# Sequence changes in a nanobody designed against an archaeal PadR-type protein

The target is an archaeal protein annotated as containing the N-terminal domain of a PadR transcription regulator, and the sequence used here may cover only one domain. The binding site is mostly helical, with a patch of leucine and valine side chains bordered by charged and polar residues.

Target sequence: MVAEHPLANGISVRAFRTGFLKLAILQLVGARPMHGYAIMKEIERLTTSGWRPSPGSIYPTLQELVDSGLLSSRPEGRKQVYEITPLGERVLADALEHTRRGIVSLQKLLDYRPE

Starting nanobody (VHH) sequence: EVQLVESGGGVVQPGGSLRLSCAASGFTIDTFAMSWVRQAPGKGPEWVSSIFSKDGEKMYADSVKGRFTISRDNSKNTLYLQMNSLRPEDTALYYCAKDNYIGLSFIRSSQGTLVTVSS

Computed backbone of the complex, before any changes:
Amino acid sequence: MVAEHPLANGISVRAFRTGFLKLAILQLVGARPMHGYAIMKEIERLTTSGWRPSPGSIYPTLQELVDSGLLSSRPEGRKQVYEITPLGERVLADALEHTRRGIVSLQKLLDYRPE
Amino acid sequence: EVQLVESGGGVVQPGGSLRLSCAASGFTIDTFAMSWVRQAPGKGPEWVSSIFSKDGEKMYADSVKGRFTISRDNSKNTLYLQMNSLRPEDTALYYCAKDNYIGLSFIRSSQGTLVTVSS
Repeated sequence: MVAEHPLANGISVRAFRTGFLKLAILQLVGARPMHGYAIMKEIERLTTSGWRPSPGSIYPTLQELVDSGLLSSRPEGRKQVYEITPLGERVLADALEHTRRGIVSLQKLLDYRPE
Repeated sequence: EVQLVESGGGVVQPGGSLRLSCAASGFTIDTFAMSWVRQAPGKGPEWVSSIFSKDGEKMYADSVKGRFTISRDNSKNTLYLQMNSLRPEDTALYYCAKDNYIGLSFIRSSQGTLVTVSS
């Protein structure tokens, strides 16, 4: 995590995780169909802090993505398996391009040196 | 302030046509992906169509392909949905939405425009 101050850490970490969660879900499910538990574990693996989203945050987010047409879901036994749709693939591509530009801007900010 | 105002809904017989309009203010519609979403009584929202800003690519839900056409008029800052060969299952409240790059922060009007397809 980039911030140790309690206020900055809470604000910065929460905002980052909210944006990251939706992007991470699309990226992971875009690679292969997955159920919610597998998605949670992969997000934990991808973060250097080992952050795992709670069921209370991930399942409402998955439902929002399904309702928006970016994912579809189907039952497999007691679980739901999520799959990216063609709309989701297009939205993911656009979001990744935007995110890459944002990373460049954030790097410039982190490297800012007063004259 | 971003505002989206839909119009053009109404009652039409099966096989009929309607054109929905969505007048946008507070932003330029060709700089963002724009979508139509519908919600039938007692059901969740269903994505209908999108038009993307960069290449103008249009995408449609399978249920409407070949019957609906999304378009925009940048001079009027207005999004359209031409609906042909309407079916009773197209009956719904239709909303337009401005999409962001992460695809999940929609701004849409609270009203929508009602389309009823019945004999």

Residues are numbered sequentially along each chain, not by an antibody scheme. All structures, and the effect of every mutation, are computed predictions rather than measurements.

In the starting complex, binder Phe52 lies against target Leu87, Arg90 and Val91, and binder Met59 against Pro86, Leu87 and Arg90. The binder's Asp55 and Glu57 both form salt bridges with that arginine. Elsewhere, binder Pro45, Trp47 and Phe106 cover the area around target Asp67 and Ser68, while binder Tyr101 and Leu104 meet target His98 and Lys22, respectively. Each round mutates the best design so far, called the incumbent, and is judged against it.

## Round 1: Ser50Glu

Ser50Glu, at the base of the binder's CDR2 loop, is predicted to be strongly deleterious. The serine only grazes target Leu87, and with glutamate in its place the model finds no reliable binding arrangement. A longer, charged side chain is probably hard to accommodate beside this hydrophobic residue. The starting design remains the incumbent.

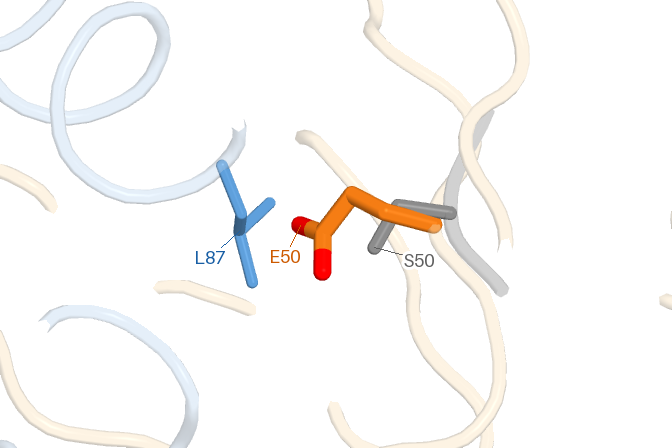
Ser50Glu is shown beside target Leu87, with the old side chain in gray, the new one in orange and the target in blue. In every panel, a dashed line is a polar contact in that particular model; the discussion ignores those that don't recur across predictions.

## Round 2: Met59Lys

With Met59Lys, on the strand after CDR2, the nanobody is far less likely to bind, by the model. Methionine rests against target Pro86, Leu87 and Arg90, whereas the lysine variant cannot be placed with confidence. Lysine has a similar reach, so the likely difficulty is its positive charge, next to an arginine and a nonpolar surface. Met59 is retained.

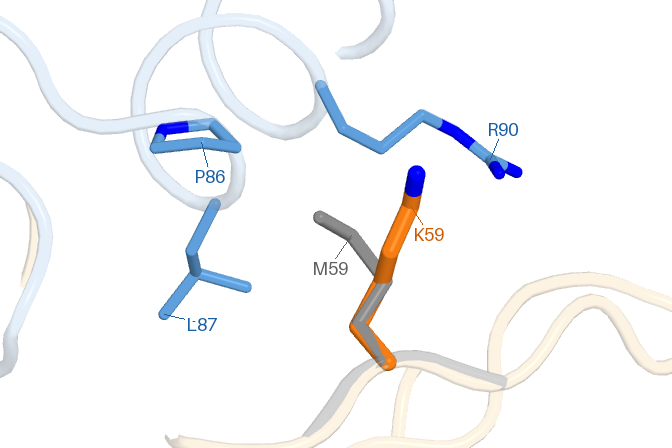
Met59Lys is shown with target Pro86, Leu87 and Arg90, the variant being superimposed on the earlier design's pose.

## Round 3: Phe32Leu and Ala33Leu

The CDR1 double mutant Phe32Leu and Ala33Leu outperforms the incumbent in silico. Position 32 has no persistent contact with the target before or after, while Leu33 reaches just far enough to brush target Val91, which alanine did not. Extra nonpolar surface near the valine may help, but the contact is slight and the two effects cannot be separated. Both mutations are carried forward.

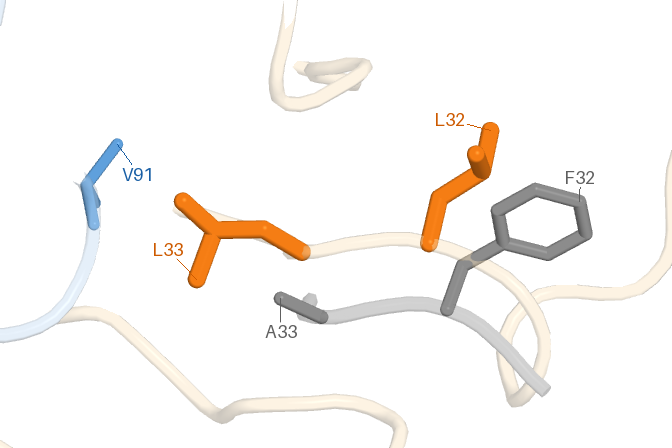
Phe32Leu and Ala33Leu are shown with target Val91.

## Round 4: Phe106Leu

Phe106Leu, in CDR3, is predicted to be neutral. The phenyl ring lies against target Asp67 and Ser68, and the smaller leucine keeps only the Ser68 contact. This suggests that touching Asp67 from this position contributes little. The incumbent keeps its phenylalanine.

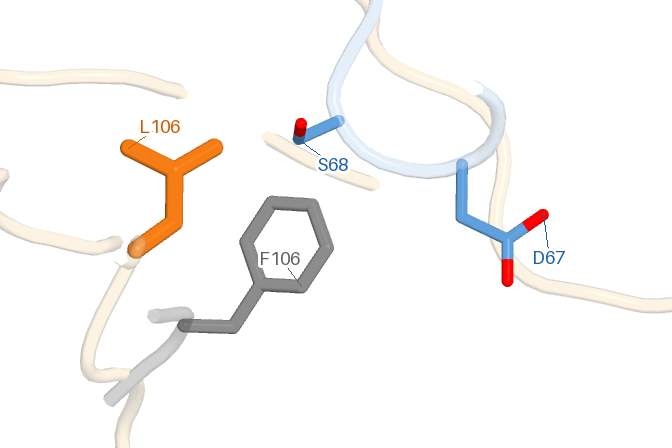
Phe106Leu is shown with target Asp67 and Ser68.

## Round 5: Phe52Gln

The CDR2 mutation Phe52Gln underperforms in silico by a wide margin. Phenylalanine spans target Leu87, Arg90 and Val91, and no dependable complex emerges with glutamine. An aromatic ring can cover both aliphatic residues and the hydrocarbon stem of an arginine, a role that a flexible polar amide presumably cannot fill. The mutation is discarded.

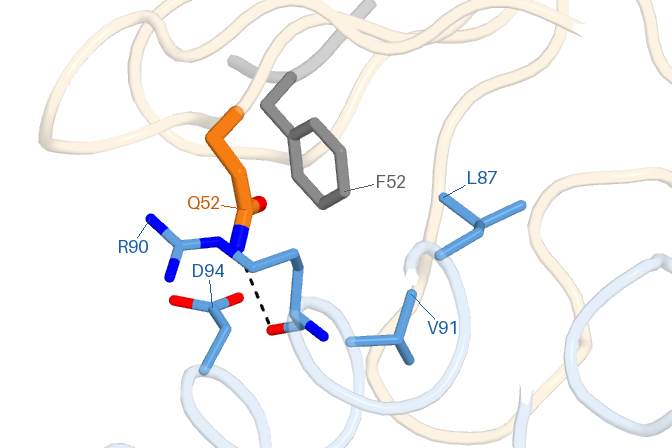
Phe52Gln is shown with target Leu87, Arg90, Val91 and Asp94.

## Round 6: Tyr101Arg and Phe106Asp

Together, the CDR3 mutations Tyr101Arg and Phe106Asp leave the predicted likelihood of binding about the same. Tyr101 hydrogen-bonds to target Asp94 and lies against Asp94, Ala95 and His98, while Phe106 meets target Asp67 and Ser68. Neither replacement holds a lasting contact, and the backbone hydrogen bond from binder Gly103 to target Lys22 also disappears. The contacts do not explain why these losses cost so little. The incumbent is unchanged.

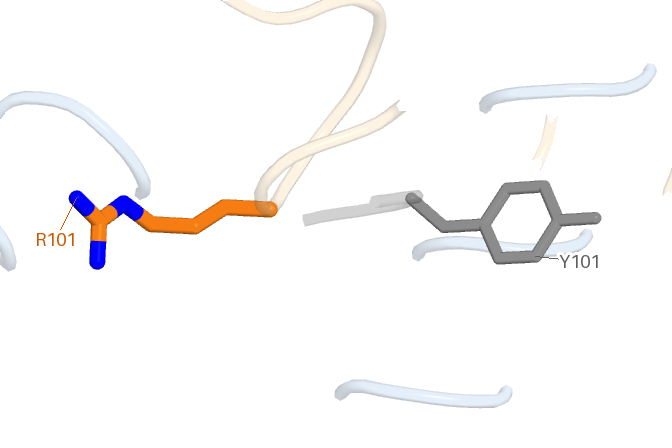
Tyr101Arg is shown with the old binder superimposed on the new pose and no target residue near enough to draw.

## Round 7: Phe52Trp and Leu104Phe

Pairing Phe52Trp in CDR2 with Leu104Phe in CDR3 is predicted to be deleterious. Tryptophan keeps the contacts with target Arg90 and Val91 and adds packing and a hydrogen bond at Asp94, but gives up Leu87. At position 104, the backbone hydrogen bond to target Lys22 survives, while leucine's packing against Lys22 and Leu70 is lost. Either loss could outweigh the new hydrogen bond, and neither mutation is kept.

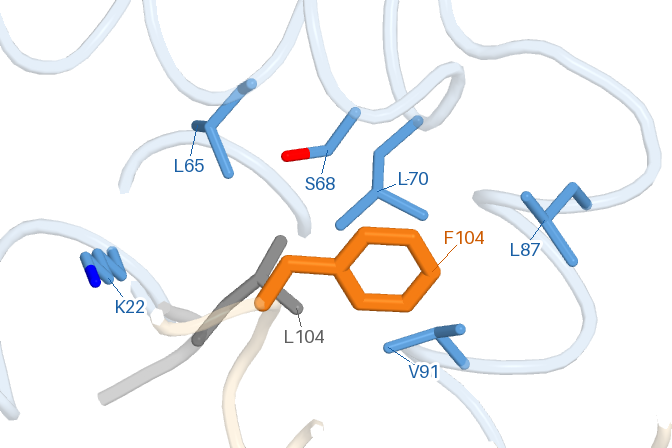
Leu104Phe is shown with target Lys22, Leu65, Ser68, Leu70, Leu87 and Val91.

## Round 8: Tyr101Arg and Ile102Val

A variant carrying Tyr101Arg and Ile102Val, neighbors in CDR3, performs on a par with the incumbent in silico. Arginine again forfeits the tyrosine's contacts with target Asp94, Ala95 and His98, and valine loses the isoleucine's glancing contacts with target Gly19 and Thr99. Since Tyr101Arg is tolerated in two different pairings, the tyrosine seems less important than its contacts suggest. The incumbent stands.

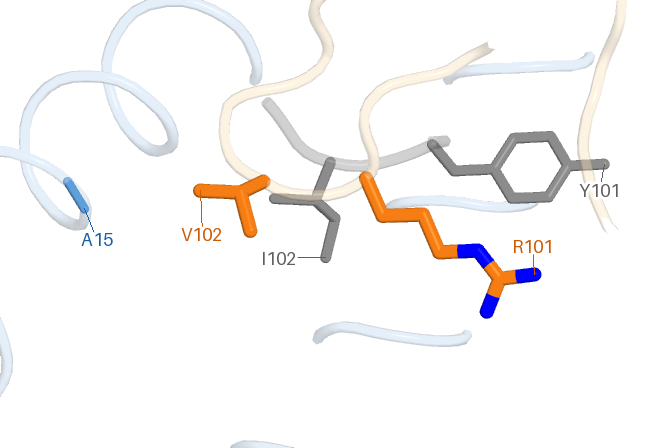
Tyr101Arg and Ile102Val are shown with target Ala15, the old binder being overlaid on the new pose.

## Round 9: Leu33Met and Ser105Asp

The combination of Leu33Met in CDR1 and Ser105Asp in CDR3 is predicted to be neutral. Methionine sits more fully against target Val91 than leucine does. Ser105 only skims target Lys22 and Glu64, whereas aspartate forms a salt bridge with the lysine but also comes close to the negatively charged glutamate. Binder Gly103 loses its backbone hydrogen bond to Lys22 as well. The gains and penalties may cancel, and the pair is not adopted.

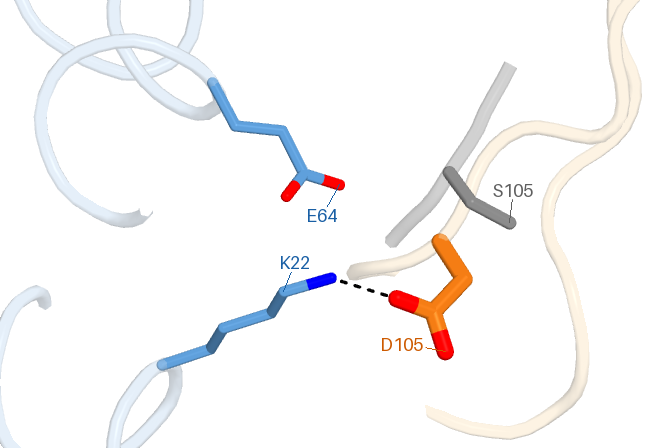
Ser105Asp is shown with target Lys22 and Glu64.

## Round 10: Asp55Trp

By the model, Asp55Trp in CDR2 makes binding much less likely. Aspartate forms a salt bridge with target Arg90, and the tryptophan variant has no well-defined position on the target. Loss of the charge pair is a plausible cause, although the bulk of the indole ring may contribute. Asp55 stays.

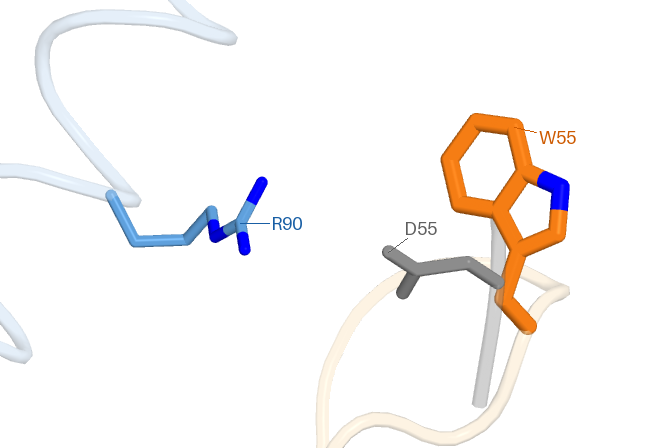
Asp55Trp is shown with target Arg90.

## Round 11: Leu33His and Asp55Asn

With Leu33His and Asp55Asn, the design underperforms the incumbent in silico. Histidine trades a faint contact with target Val91 for packing and a hydrogen bond at Asp94. Asparagine, similar to aspartate in size but uncharged, reduces the salt bridge with target Arg90 to a marginal contact. In addition, binder Lys54 approaches the like-charged target Arg101, and binder Gly103 loses its backbone hydrogen bond to target Lys22. The result fits a need for negative charge at position 55, though it does not isolate that effect. Both mutations are dropped.

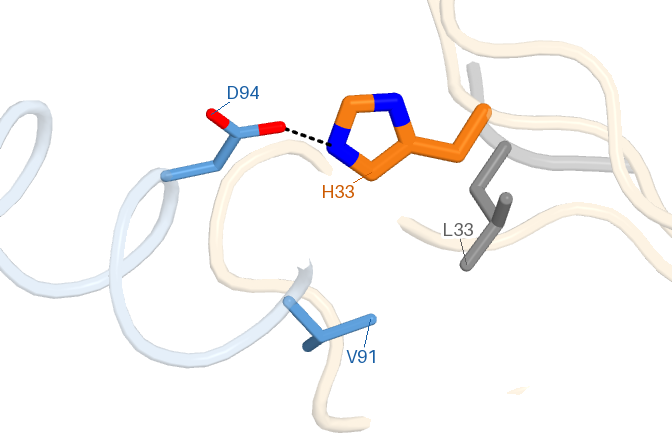
Leu33His is shown with target Val91 and Asp94.

## Round 12: Asn100Ser

Asn100Ser, early in CDR3, makes no appreciable difference in silico. Neither side chain engages the target consistently, so exchanging one small polar residue for another probably leaves the interface undisturbed. The incumbent retains Asn100.

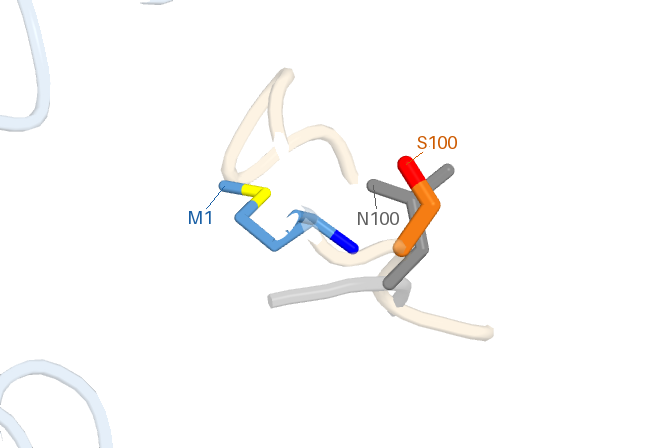
Asn100Ser is shown with target Met1.

## Round 13: Phe52Asp

A strongly deleterious effect is predicted for Phe52Asp. Without the ring that covers target Leu87, Arg90 and Val91, the model again fails to settle on a complex. Aspartate could in principle pair with the arginine, but this position appears to need hydrophobic coverage, as the glutamine variant also suggests. Phe52 is preserved.

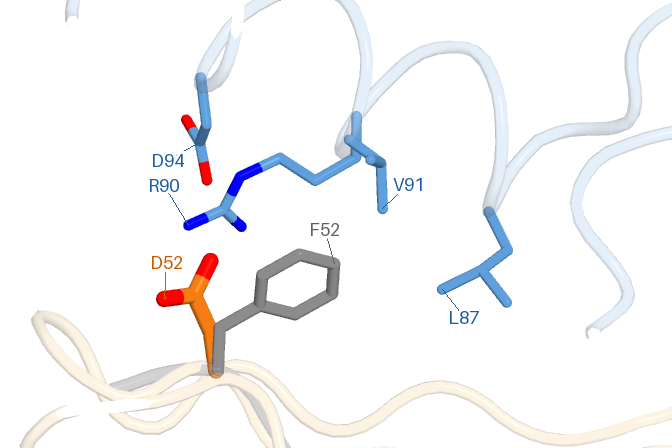
Phe52Asp is shown with target Leu87, Arg90, Val91 and Asp94, the variant being overlaid on the earlier design's pose.

## Round 14: Ser53Leu

Ser53Leu, in CDR2, is predicted to be beneficial. Neither serine nor leucine makes a sustained target contact, and the changes appear in CDR1 instead. Binder Leu32 now rests against target Val91 and Asp94, and binder Leu33 settles onto Val91. The new leucine may act indirectly, by positioning the neighboring loop against the target helix. This variant becomes the incumbent.

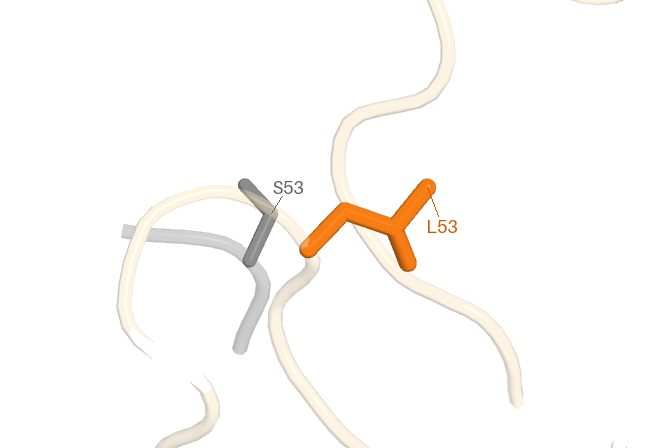
Ser53Leu is shown with no target residue close enough to draw.

## Round 15: Lys58Thr

The Lys58Thr variant is about as likely to bind as the incumbent, by the model. Although position 58 lies between the binder's interface residues Glu57 and Met59, neither lysine nor threonine stays in contact with the target, which probably accounts for the tolerance. The mutation is not carried forward.

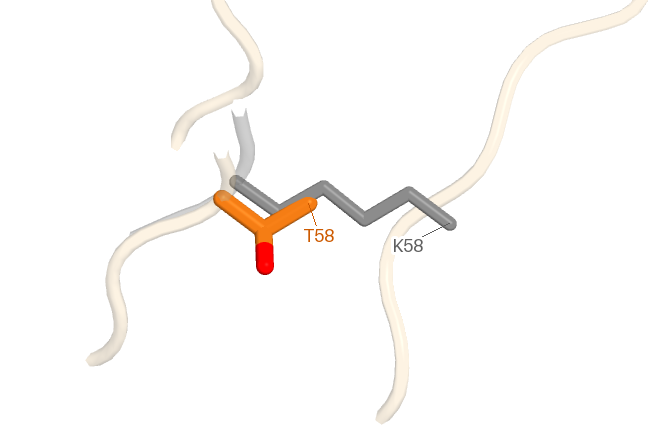
Lys58Thr is shown without target residues, none being near enough to include.

## Round 16: Phe106Tyr

Phe106Tyr outperforms the incumbent in silico. In the incumbent, Phe106 now lies against target Glu64 and Ser68, and tyrosine meets the same residues. A hydroxyl group may suit this polar surface while preserving the ring's packing, but the contacts themselves do not explain the gain. The mutation is kept.

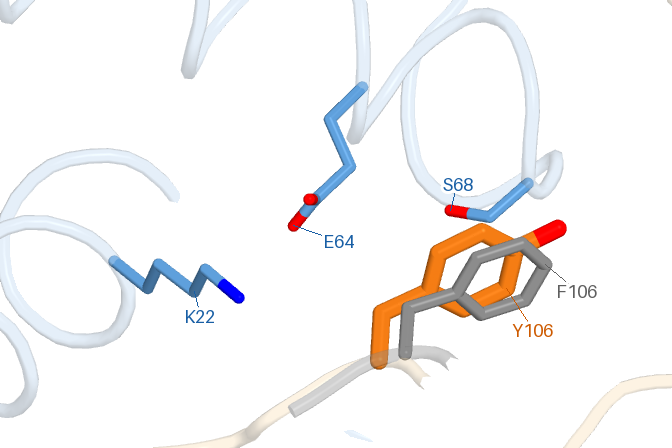
Phe106Tyr is shown with target Lys22, Glu64 and Ser68.

## The resulting design and the target's preferences

The best design overall comes from round 16 and carries Phe32Leu, Ala33Leu, Ser53Leu and Phe106Tyr. By the model, it is far more likely to bind than the starting nanobody, and its interface is predicted with confidence.

Final nanobody sequence: EVQLVESGGGVVQPGGSLRLSCAASGFTIDTLLMSWVRQAPGKGPEWVSSIFLKDGEKMYADSVKGRFTISRDNSKNTLYLQMNSLRPEDTALYYCAKDNYIGLSYIRSSQGTLVTVSS

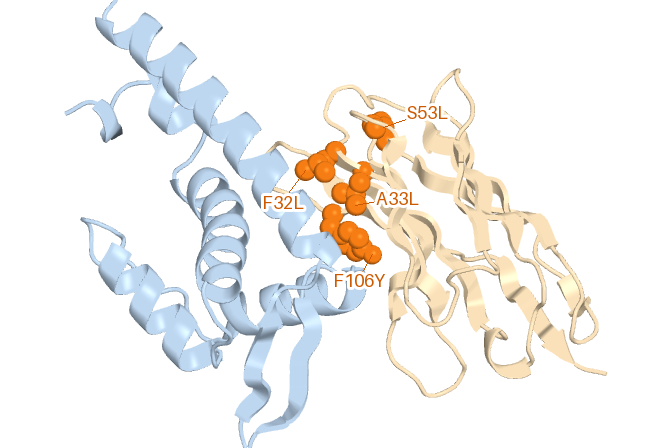
The whole final complex is shown with the target in pale blue, the binder in pale orange and the side chains that differ from the start as orange spheres.

The predictions favor a binder centered on target Leu87, Arg90 and Val91. Binder Phe52 and Met59 supply the nonpolar cover, and an acidic residue at position 55 pairs with the arginine. Binder Glu57 also pairs with it and Trp47 adds packing, though neither is tested by mutation. Leucines at binder positions 32 and 33 extend the cover over Val91, apparently helped by a leucine at 53. Near target Glu64 and Ser68, tyrosine is the preferred residue among those tried at binder position 106, while positions 58 and 100 to 102 tolerate the substitutions examined.

The predictions disfavor glutamate at binder position 50, lysine at 59, polar replacements for Phe52 and removal of the charge at 55. They also disfavor the larger aromatics Trp52 and Phe104 in combination. Variants that gain a hydrogen bond to target Asp94 or a salt bridge to Lys22 while losing other contacts bring no predicted benefit. The favored approach is to keep the hydrophobic center and the Arg90 salt bridges intact, and to improve the packing around them.